Editing an antibody against an OmpR family regulator

The target is a DNA-binding response regulator of the OmpR family from Actinomycetes, possibly just one domain: MRALLRRHDDGPPTLDLGERWLDVAGRRVVGGAEGPVELSGRECQLLHLFASHPRHVLTRDELRRRVFEDADSPGAVDTYVYYLRRKLGRGVVRTVRGLGYQMGSA

The starting antibody Fv, with heavy (HC) and light (LC) chains each numbered sequentially: VH: QVQLVETGGGLVQPGGSLRLSCEASEITFSDYWMTWVRQAPGKGLEWVSLIPPIGNSYLSDSLKGRFTVSRDNSKNTMNLEMNSLRAGDTAVYYCARVRIEDDYYIDVWGQGTTVTVSS VL: AIQLTQSPSSLSASVGDRVTITCQATHDTGYPPNWYQQKPGKAPKLLIYDNSRLHTGVPSRFSGSGFGTTFTFTISSLQPEDIATYFCHQIDPDPSIFGPGTKVEIK

Folding the sequences together gives this model.
């Protein structure tokens, strides 16, 4: 699947998740059978990061540095992965035991 | 080892209120999701509530409006406020630790505290 | 929301027997089941998580398997200390749900 070409921030950014699409500006996942799924800011940032690096296993430390701040709970990464799975299905993010998380099927 | 101790159970009249507490020791409490699960006499396990380290809690639909769950990470405690109690709320109430790193499961259970609602 | 059933609701078996308990969900949530043991008068205890993974310290005679909406829990050789009620557990997108339990006794 060829990645979408992005214009200089002028167009609506969407990322292909497989059978659904991430609308980053709108903070929602679209194209599913039950209509748009609204995401919080942190949920959207997290999913955006996974969708932008679909073949990489991102460690908890790396996810914390890129998406969360020091004031967030140490368990915030696992918490927001749970939120994504709750909203989008368990398979949206894959656990790689001992390493971290990876973009799954959405 | 990790210990969870529930307190606050007792006998209460219908329509009354109770506050249950769960105190955790030997863990970094602020890292973990916590849950309340209850068991009526002779019955199975029933999920009551779930509370993440941060963010919004979740309550069983049948208990919304009557029960509230909260936590105080500085005191290593989770609380269950129970209002408008009914005979059907009679149960042993367990607090428990939830693991979500790999998947969702409950790995540590407290001993439970008994709530009896009778006239 | 998901509903879980367990079969049988109770059973009686001899020491050394193979015991199998089935948990059935009304639909596939994508989440694997967990299994808990509750001995009389005690709090529940985790035995198996993620469908088939043994929790630390759990004897190897316990196992889990299955996929989709049907899951099985097996005690390969029943021991006297295995007298308990066994519950399956699964996540629906909102609540977590327990099966009604299977009571296991020794003949």
């Amino acid at each position: 699947m060829r990645a979408l070409l992005r214009r200089h921030d002028d167009g609506p950014p969407t990322l292909d998740l497989g059978e659904r699409w991430l609308d980053v500006a709108g903070r929602r996942v679209v194209g599913g059978a039950e209509g748009p799924v609204e995401l919080s800011g942190r949920e959207c940032q997290l999913l955006h990061l996974f969708a932008s690096h679909p073949r990489h296993v991102l460690t908890r430390d790396e996810l914390r540095r890129r998406v969360f701040e020091d004031a967030d709970s140490p368990g915030a990464v696992d918490t927001y992965v749970y939120y994504l799975r709750r909203k989008l299905g368990r398979g949206v993010v894959r656990t790689v035991r001992g390493l971290g998380y990876q973009m799954g099927s959405a | 080892q990790v210990q969870l101790v529930e307190t606050g159970g007792g006998l209460v009249q219908p329509g009354g209120s109770l506050r249950l507490s769960c105190e955790a020791s030997e863990i970094t409490f602020s890292d973990y999701w916590m849950t309340w699960v209850r068991q009526a006499p002779g019955k199975g396990l029933e999920w009551v509530s779930l509370i993440p380290p941060i963010g919004n809690s979740y309550l069983s639909d049948s208990l919304k409006g009557r029960f509230t769950v909260s936590r105080d990470n500085s005191k290593n405690t989770m609380n269950l406020e129970m209002n408008s109690l009914r005979a059907g709320d009679t149960a042993v109430y367990y607090c428990a630790r939830v693991r979500i790193e790999d998947d969702y499961y409950i790995d540590v259970w407290g001993q439970g505290t008994t709530v009896t609602v009778s006239s | 929301a998901i509903q879980l059933t367990q079969s049988p609701s109770s059973l009686s078996a001899s020491v050394g027997d193979r015991v199998t308990i089935t948990c059935q969900a009304t639909h596939d949530t994508g989440y694997p089941p967990n299994w808990y043991q509750q001995k009389p008068g005690k709090a529940p205890k985790l035995l198996i998580y993620d469908n088939s993974r043994l929790h630390t310290g759990v004897p190897s005679r316990f196992s889990g398997s299955g996929f989709g909406t049907t899951f099985t829990f097996t005690i390969s050789s029943l021991q006297p200390e295995d007298i308990a009620t066994y519950f399956c557990h699964q996540i629906d997108p909102d609540p977590s749900i327990f099966g009604p339990g299977t009571k296991v006794e020794i003949k």

All structures and effects on binding here are a prediction model's best guesses, not measurements.

The first step was HC I100L, in CDR-H3, where isoleucine rested against target D78. With this edit, predicted binding stayed put, and the starting design remained the reference. Leucine kept that contact and reached target Y82, apparently too modest a change to matter.

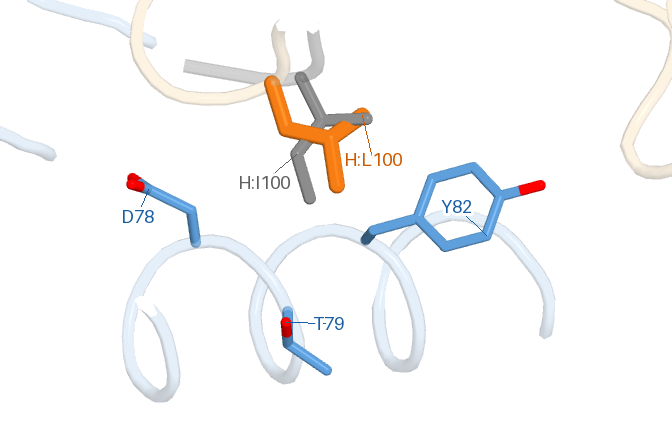
HC I100L near target D78, T79 and Y82, with the old side chain gray, the new one orange and target residues blue. Dashes in these pictures mark polar contacts in a single prediction; only those that persist from model to model count as bonds in the text.

HC D102S replaced an aspartate that lay against target T95 and formed a salt bridge with target R97. Modelled binding was essentially unaffected. Serine only grazed R97, suggesting that the bridge was dispensable in this design.

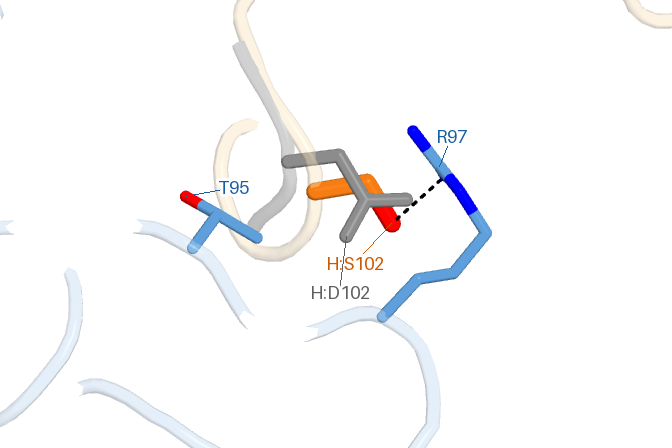
HC D102S with target T95 and R97.

HC E101Q neutralized a glutamate whose backbone hydrogen-bonded to target R60 and Y101. The computed verdict was inconsequential. Glutamine preserved those bonds and settled against target R60 and D78, while HC D102 gained a salt bridge to R60. The negative charge at 101 seemed unnecessary.

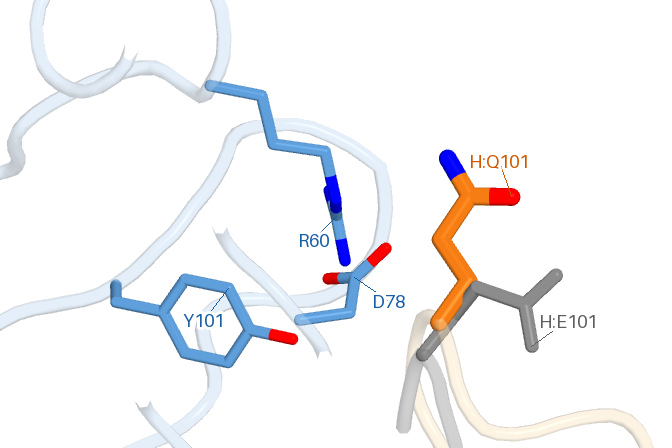
HC E101Q with target R60, D78 and Y101.

HC W33F, in CDR-H1, changed a tryptophan that hydrogen-bonded to target T79 and leaned on T79, Y82 and Y83, all in one helix. Our calculations indicated that it favored complex formation, and it became the reference. Phenylalanine touched target D78, T79 and Y82, while HC P53 and I54 gained contacts around the helix's start. The smaller ring may have let CDR-H2 sit closer.

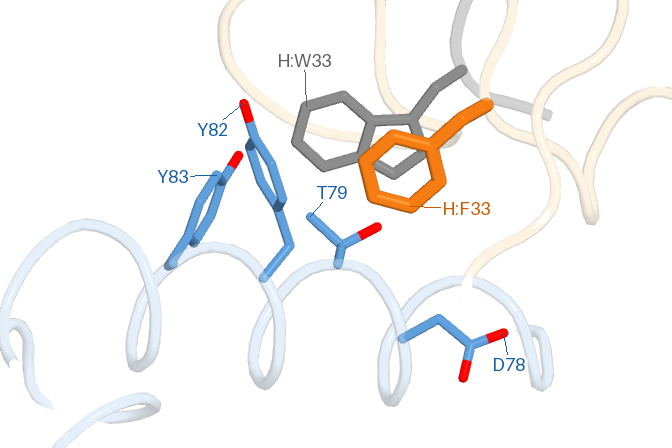
HC W33F with target D78, T79, Y82 and Y83.

Next came HC P52H, at a CDR-H2 proline touching target T79. With this edit, predicted binding dropped sharply. Histidine kept that contact and hydrogen-bonded to target Y83, but HC F33 lost target D78 and HC Y58 lost target Y82. The bulkier ring probably disturbed its neighbors' fit.

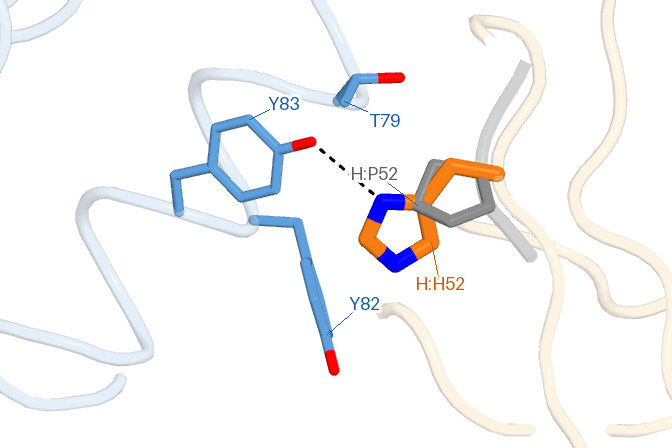
HC P52H with target T79, Y82 and Y83.

The following step combined HC E101K, LC P32K and LC D50N. In the reference, HC E101 made a backbone hydrogen bond to target T95, LC P32 touched target R90, and LC D50 had no lasting contact. Modelled binding improved, and all three edits were carried forward.

HC K101 lay against target R60 and D78, its backbone bonded to target Y101, and HC D102 bridged to R60. LC K32 had no stable partner, and LC N50 just brushed target R97. Lysine may have suited the acidic D78 despite the positive R60 nearby, but no edit could be credited alone.

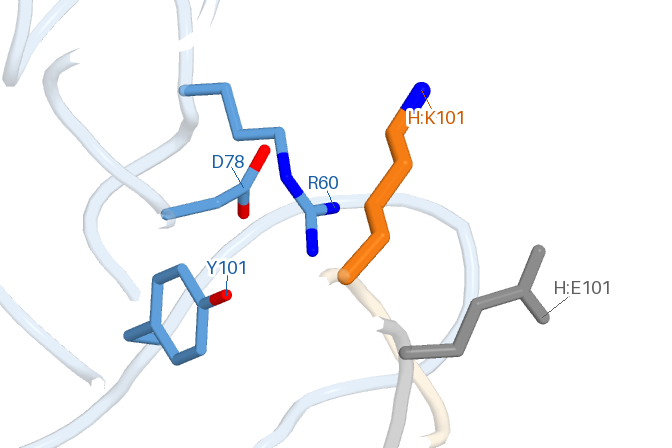
HC E101K with target R60, D78 and Y101, the old binder overlaid on the new pose.

LC P95D replaced a CDR-L3 proline resting on target R86. The predicted effect was negligible, so the reference stood. Aspartate found no lasting partner, but LC T29 reached target R90 and LC P93 reached target R85 and R90, perhaps compensating.

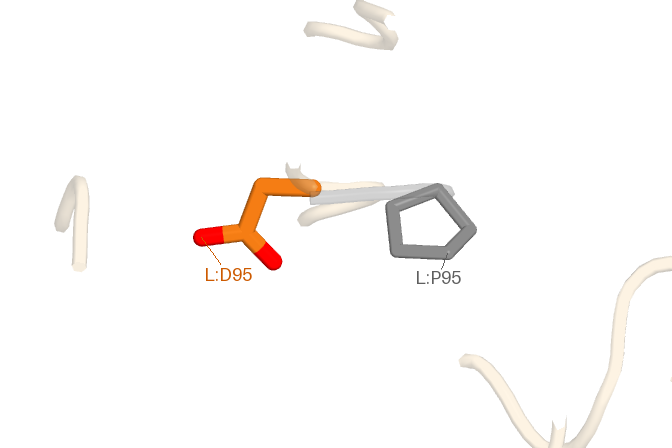
LC P95D, the old binder overlaid on the new pose, with no target residue close enough to draw.

HC K101D, HC Y104F and LC D92L came together. The lysine sat by target R60, D78 and Y101, the tyrosine touched target Y82 and hydrogen-bonded to R85, and the aspartate skimmed target R85 and R86. Calculations indicated that the combination strongly disfavored complex formation. HC D101 switched to a salt bridge with target R97, F104 kept Y82 but lacked the hydroxyl to bond R85, and LC L92 made no consistent contact. Either HC change could plausibly have been costly.

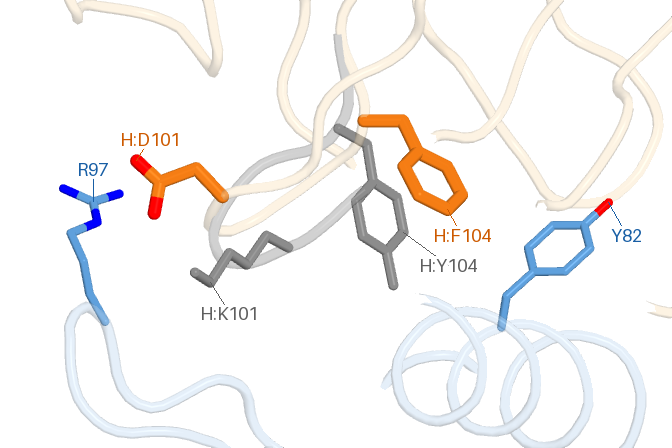
HC K101D and Y104F with target Y82 and R97, the old binder overlaid on the new pose.

HC D103W replaced an aspartate that now formed a salt bridge with target R97. With this edit, expected binding fell steeply. Tryptophan lay against target R90 instead, while HC I100 lost target Y82 and HC D102 lost target T95. A small acid probably suited this arginine-rich patch better than a large neutral ring.

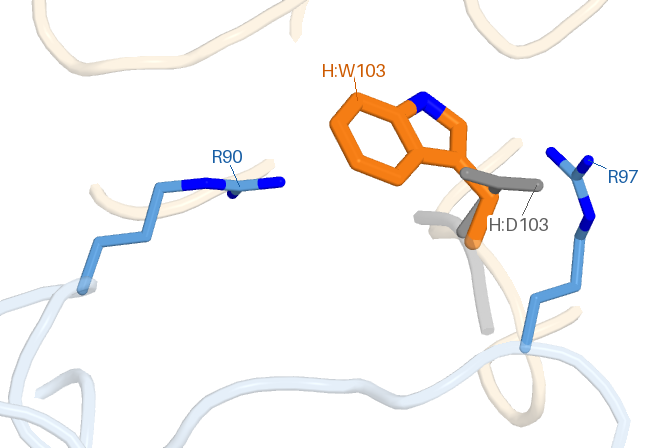
HC D103W with target R90 and R97.

HC I100M and K101Y changed the isoleucine then touching target Y82 and the lysine beside target R60 and D78. Modelled binding suffered. Methionine kept Y82, and tyrosine made hydrogen bonds to target T95, L99 and G100. However, it left D78, and HC D102 lost target R60 and T95, which may have outweighed the new bonds.

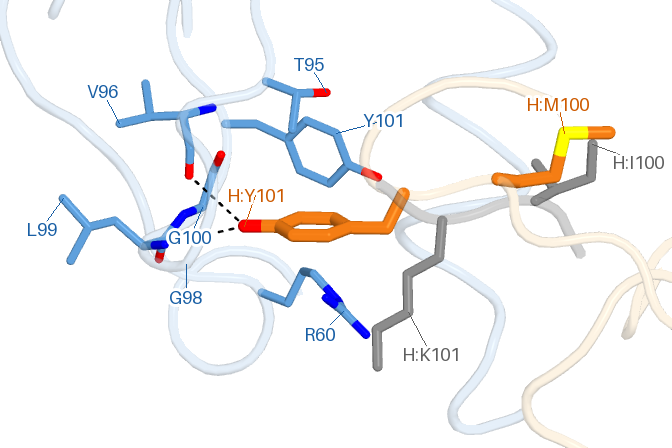
HC K101Y and I100M with target R60, T95, L99, G100 and Y101.

HC D103N and LC P95H altered the aspartate paired with target R97 and the proline on target R86. The computed verdict was severely detrimental. The model could not place this variant reliably, leaving no contacts to interpret. Since LC 95 had tolerated aspartate, suspicion fell on the lost HC charge, though histidine could also have mattered.

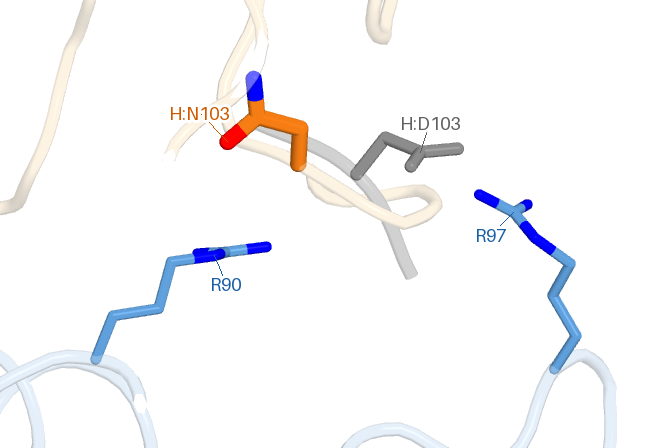
HC D103N with target R90 and R97, the variant overlaid on the earlier design's pose.

LC G30R and P93E changed residues that lightly touched target R90 and R86, respectively. Our calculations indicated that the pair disfavored complex formation. Arginine lay against target R90 and G91, and glutamate made a backbone hydrogen bond to R86. The contacts did not clearly explain the loss, although placing arginine beside arginine may have contributed.

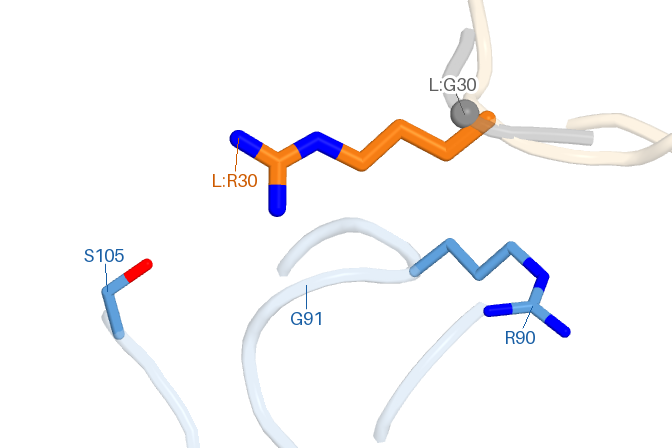
LC G30R with target R90, G91 and S105.

The next step joined HC Y104Q with LC T29G and Y31H. HC Y104 engaged target Y82 and R85, while LC T29 grazed target R90 and LC Y31 rested on it. With these edits, predicted binding went far down. The LC replacements kept similar contacts, but glutamine abandoned Y82 and R85 to hydrogen-bond with R90. Losing the tyrosine's hold on the helix was a plausible cause.

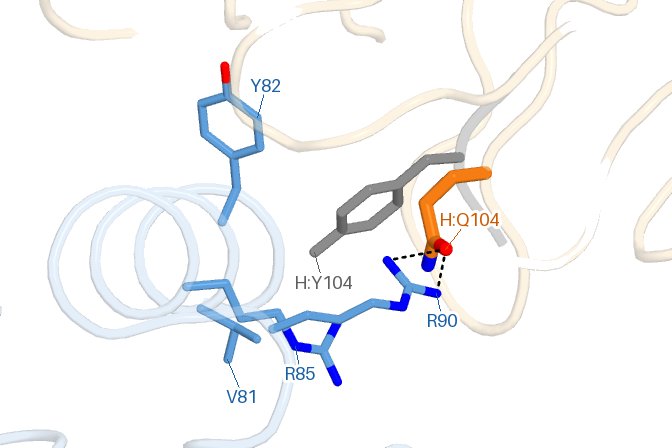
HC Y104Q with target Y82, R85 and R90.

HC D31W and D102Y came next. D31 touched target P74, while D102 bridged to target R60, contacted T95 and R97, and hydrogen-bonded to the G98 backbone. Modelled binding suffered badly. Tryptophan still touched P74, but tyrosine retained only R97. Serine had been tolerated at 102 in an earlier design, so bulk at either site may have mattered more than charge.

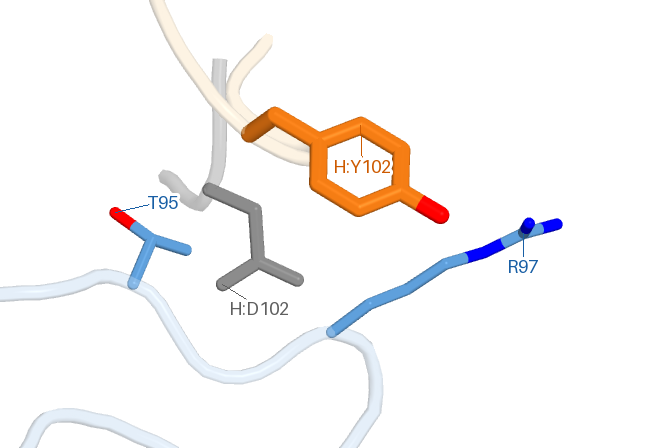
HC D102Y with target T95 and R97, the old binder overlaid on the new pose.

HC I54D and I100V replaced two isoleucines, the first bonded through its backbone to target Y83 and the second touching target Y82. The predicted verdict was beneficial, and the pair entered the reference. Aspartate lay against Y83 and hydrogen-bonded to it, while valine only skimmed target D78 and Y82. A carboxylate is a good partner for a tyrosine hydroxyl, which may explain the gain, though neither edit was tested alone.

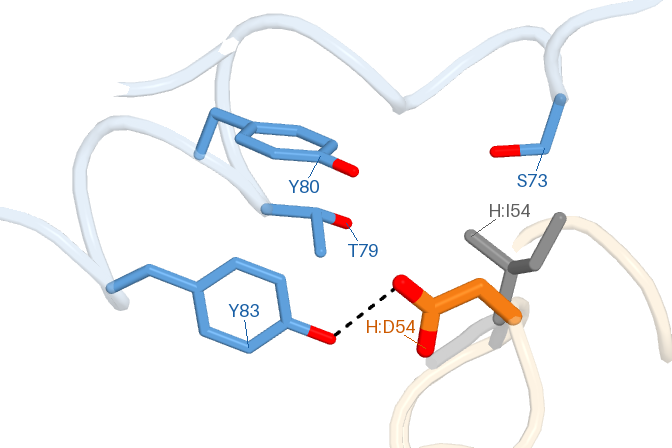
HC I54D with target S73, T79, Y80 and Y83.

HC K101D and LC P95S changed the lysine by target R60, D78 and Y101 and the proline on target R86. Calculations indicated that they strongly disfavored complex formation. Serine had no lasting contact, aspartate again moved to target R97, and HC D102 lost target R60 and T95. Both variants carrying K101D fared poorly, suggesting that it pulled CDR-H3 out of position.

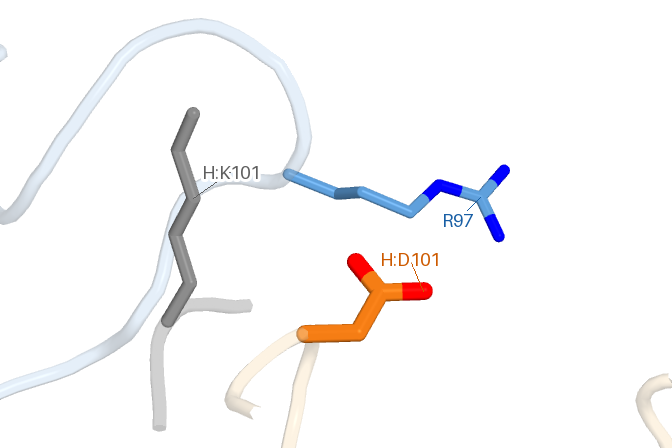
HC K101D with target R97, the old binder overlaid on the new pose.

The best design carried HC W33F, I54D, I100V and E101K with LC P32K and D50N. It was predicted to bind far better than the start, with a confidently modelled interface: VH: QVQLVETGGGLVQPGGSLRLSCEASEITFSDYFMTWVRQAPGKGLEWVSLIPPDGNSYLSDSLKGRFTVSRDNSKNTMNLEMNSLRAGDTAVYYCARVRVKDDYYIDVWGQGTTVTVSS VL: AIQLTQSPSSLSASVGDRVTITCQATHDTGYKPNWYQQKPGKAPKLLIYNNSRLHTGVPSRFSGSGFGTTFTFTISSLQPEDIATYFCHQIDPDPSIFGPGTKVEIK

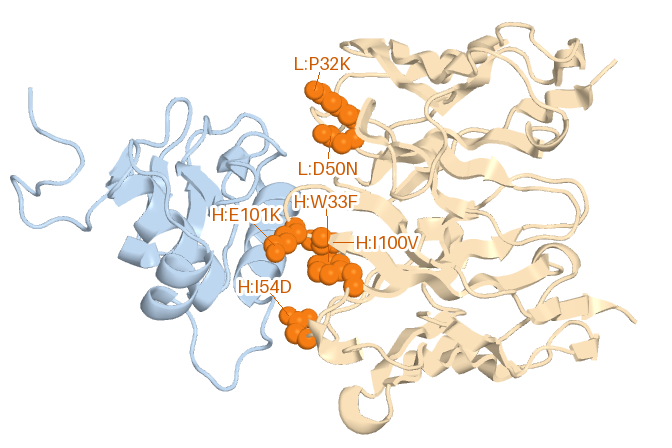
The final complex, with the target pale blue, the binder pale orange and side chains that differ from the start as orange spheres.

The predictions favor a close fit along the target helix bearing T79, Y82, Y83, R85 and R86. That means phenylalanine rather than tryptophan at HC 33, a compact proline at HC 52, and probably aspartate at HC 54 to bond with Y83. Tyrosines at HC 58 and 104 cover Y82, with the latter also bonding to R85.

Around target R60 and R97, the predictions favor aspartate at HC 103, a small polar or acidic residue at HC 102 and, as part of a combined edit, lysine at HC 101 near target D78. HC 100 appears to accept several aliphatic side chains. LC Y31 meets target R90, and LC P93 and P95 meet target R86, though P95 was replaceable by aspartate.

The predictions argue against histidine at HC 52 and tryptophan at HC 103 and, less certainly, against aspartate at HC 101, aromatics at HC 101 or 102, and replacing HC Y104. A new hydrogen bond or salt bridge often came with weaker predicted binding when neighboring contacts were lost.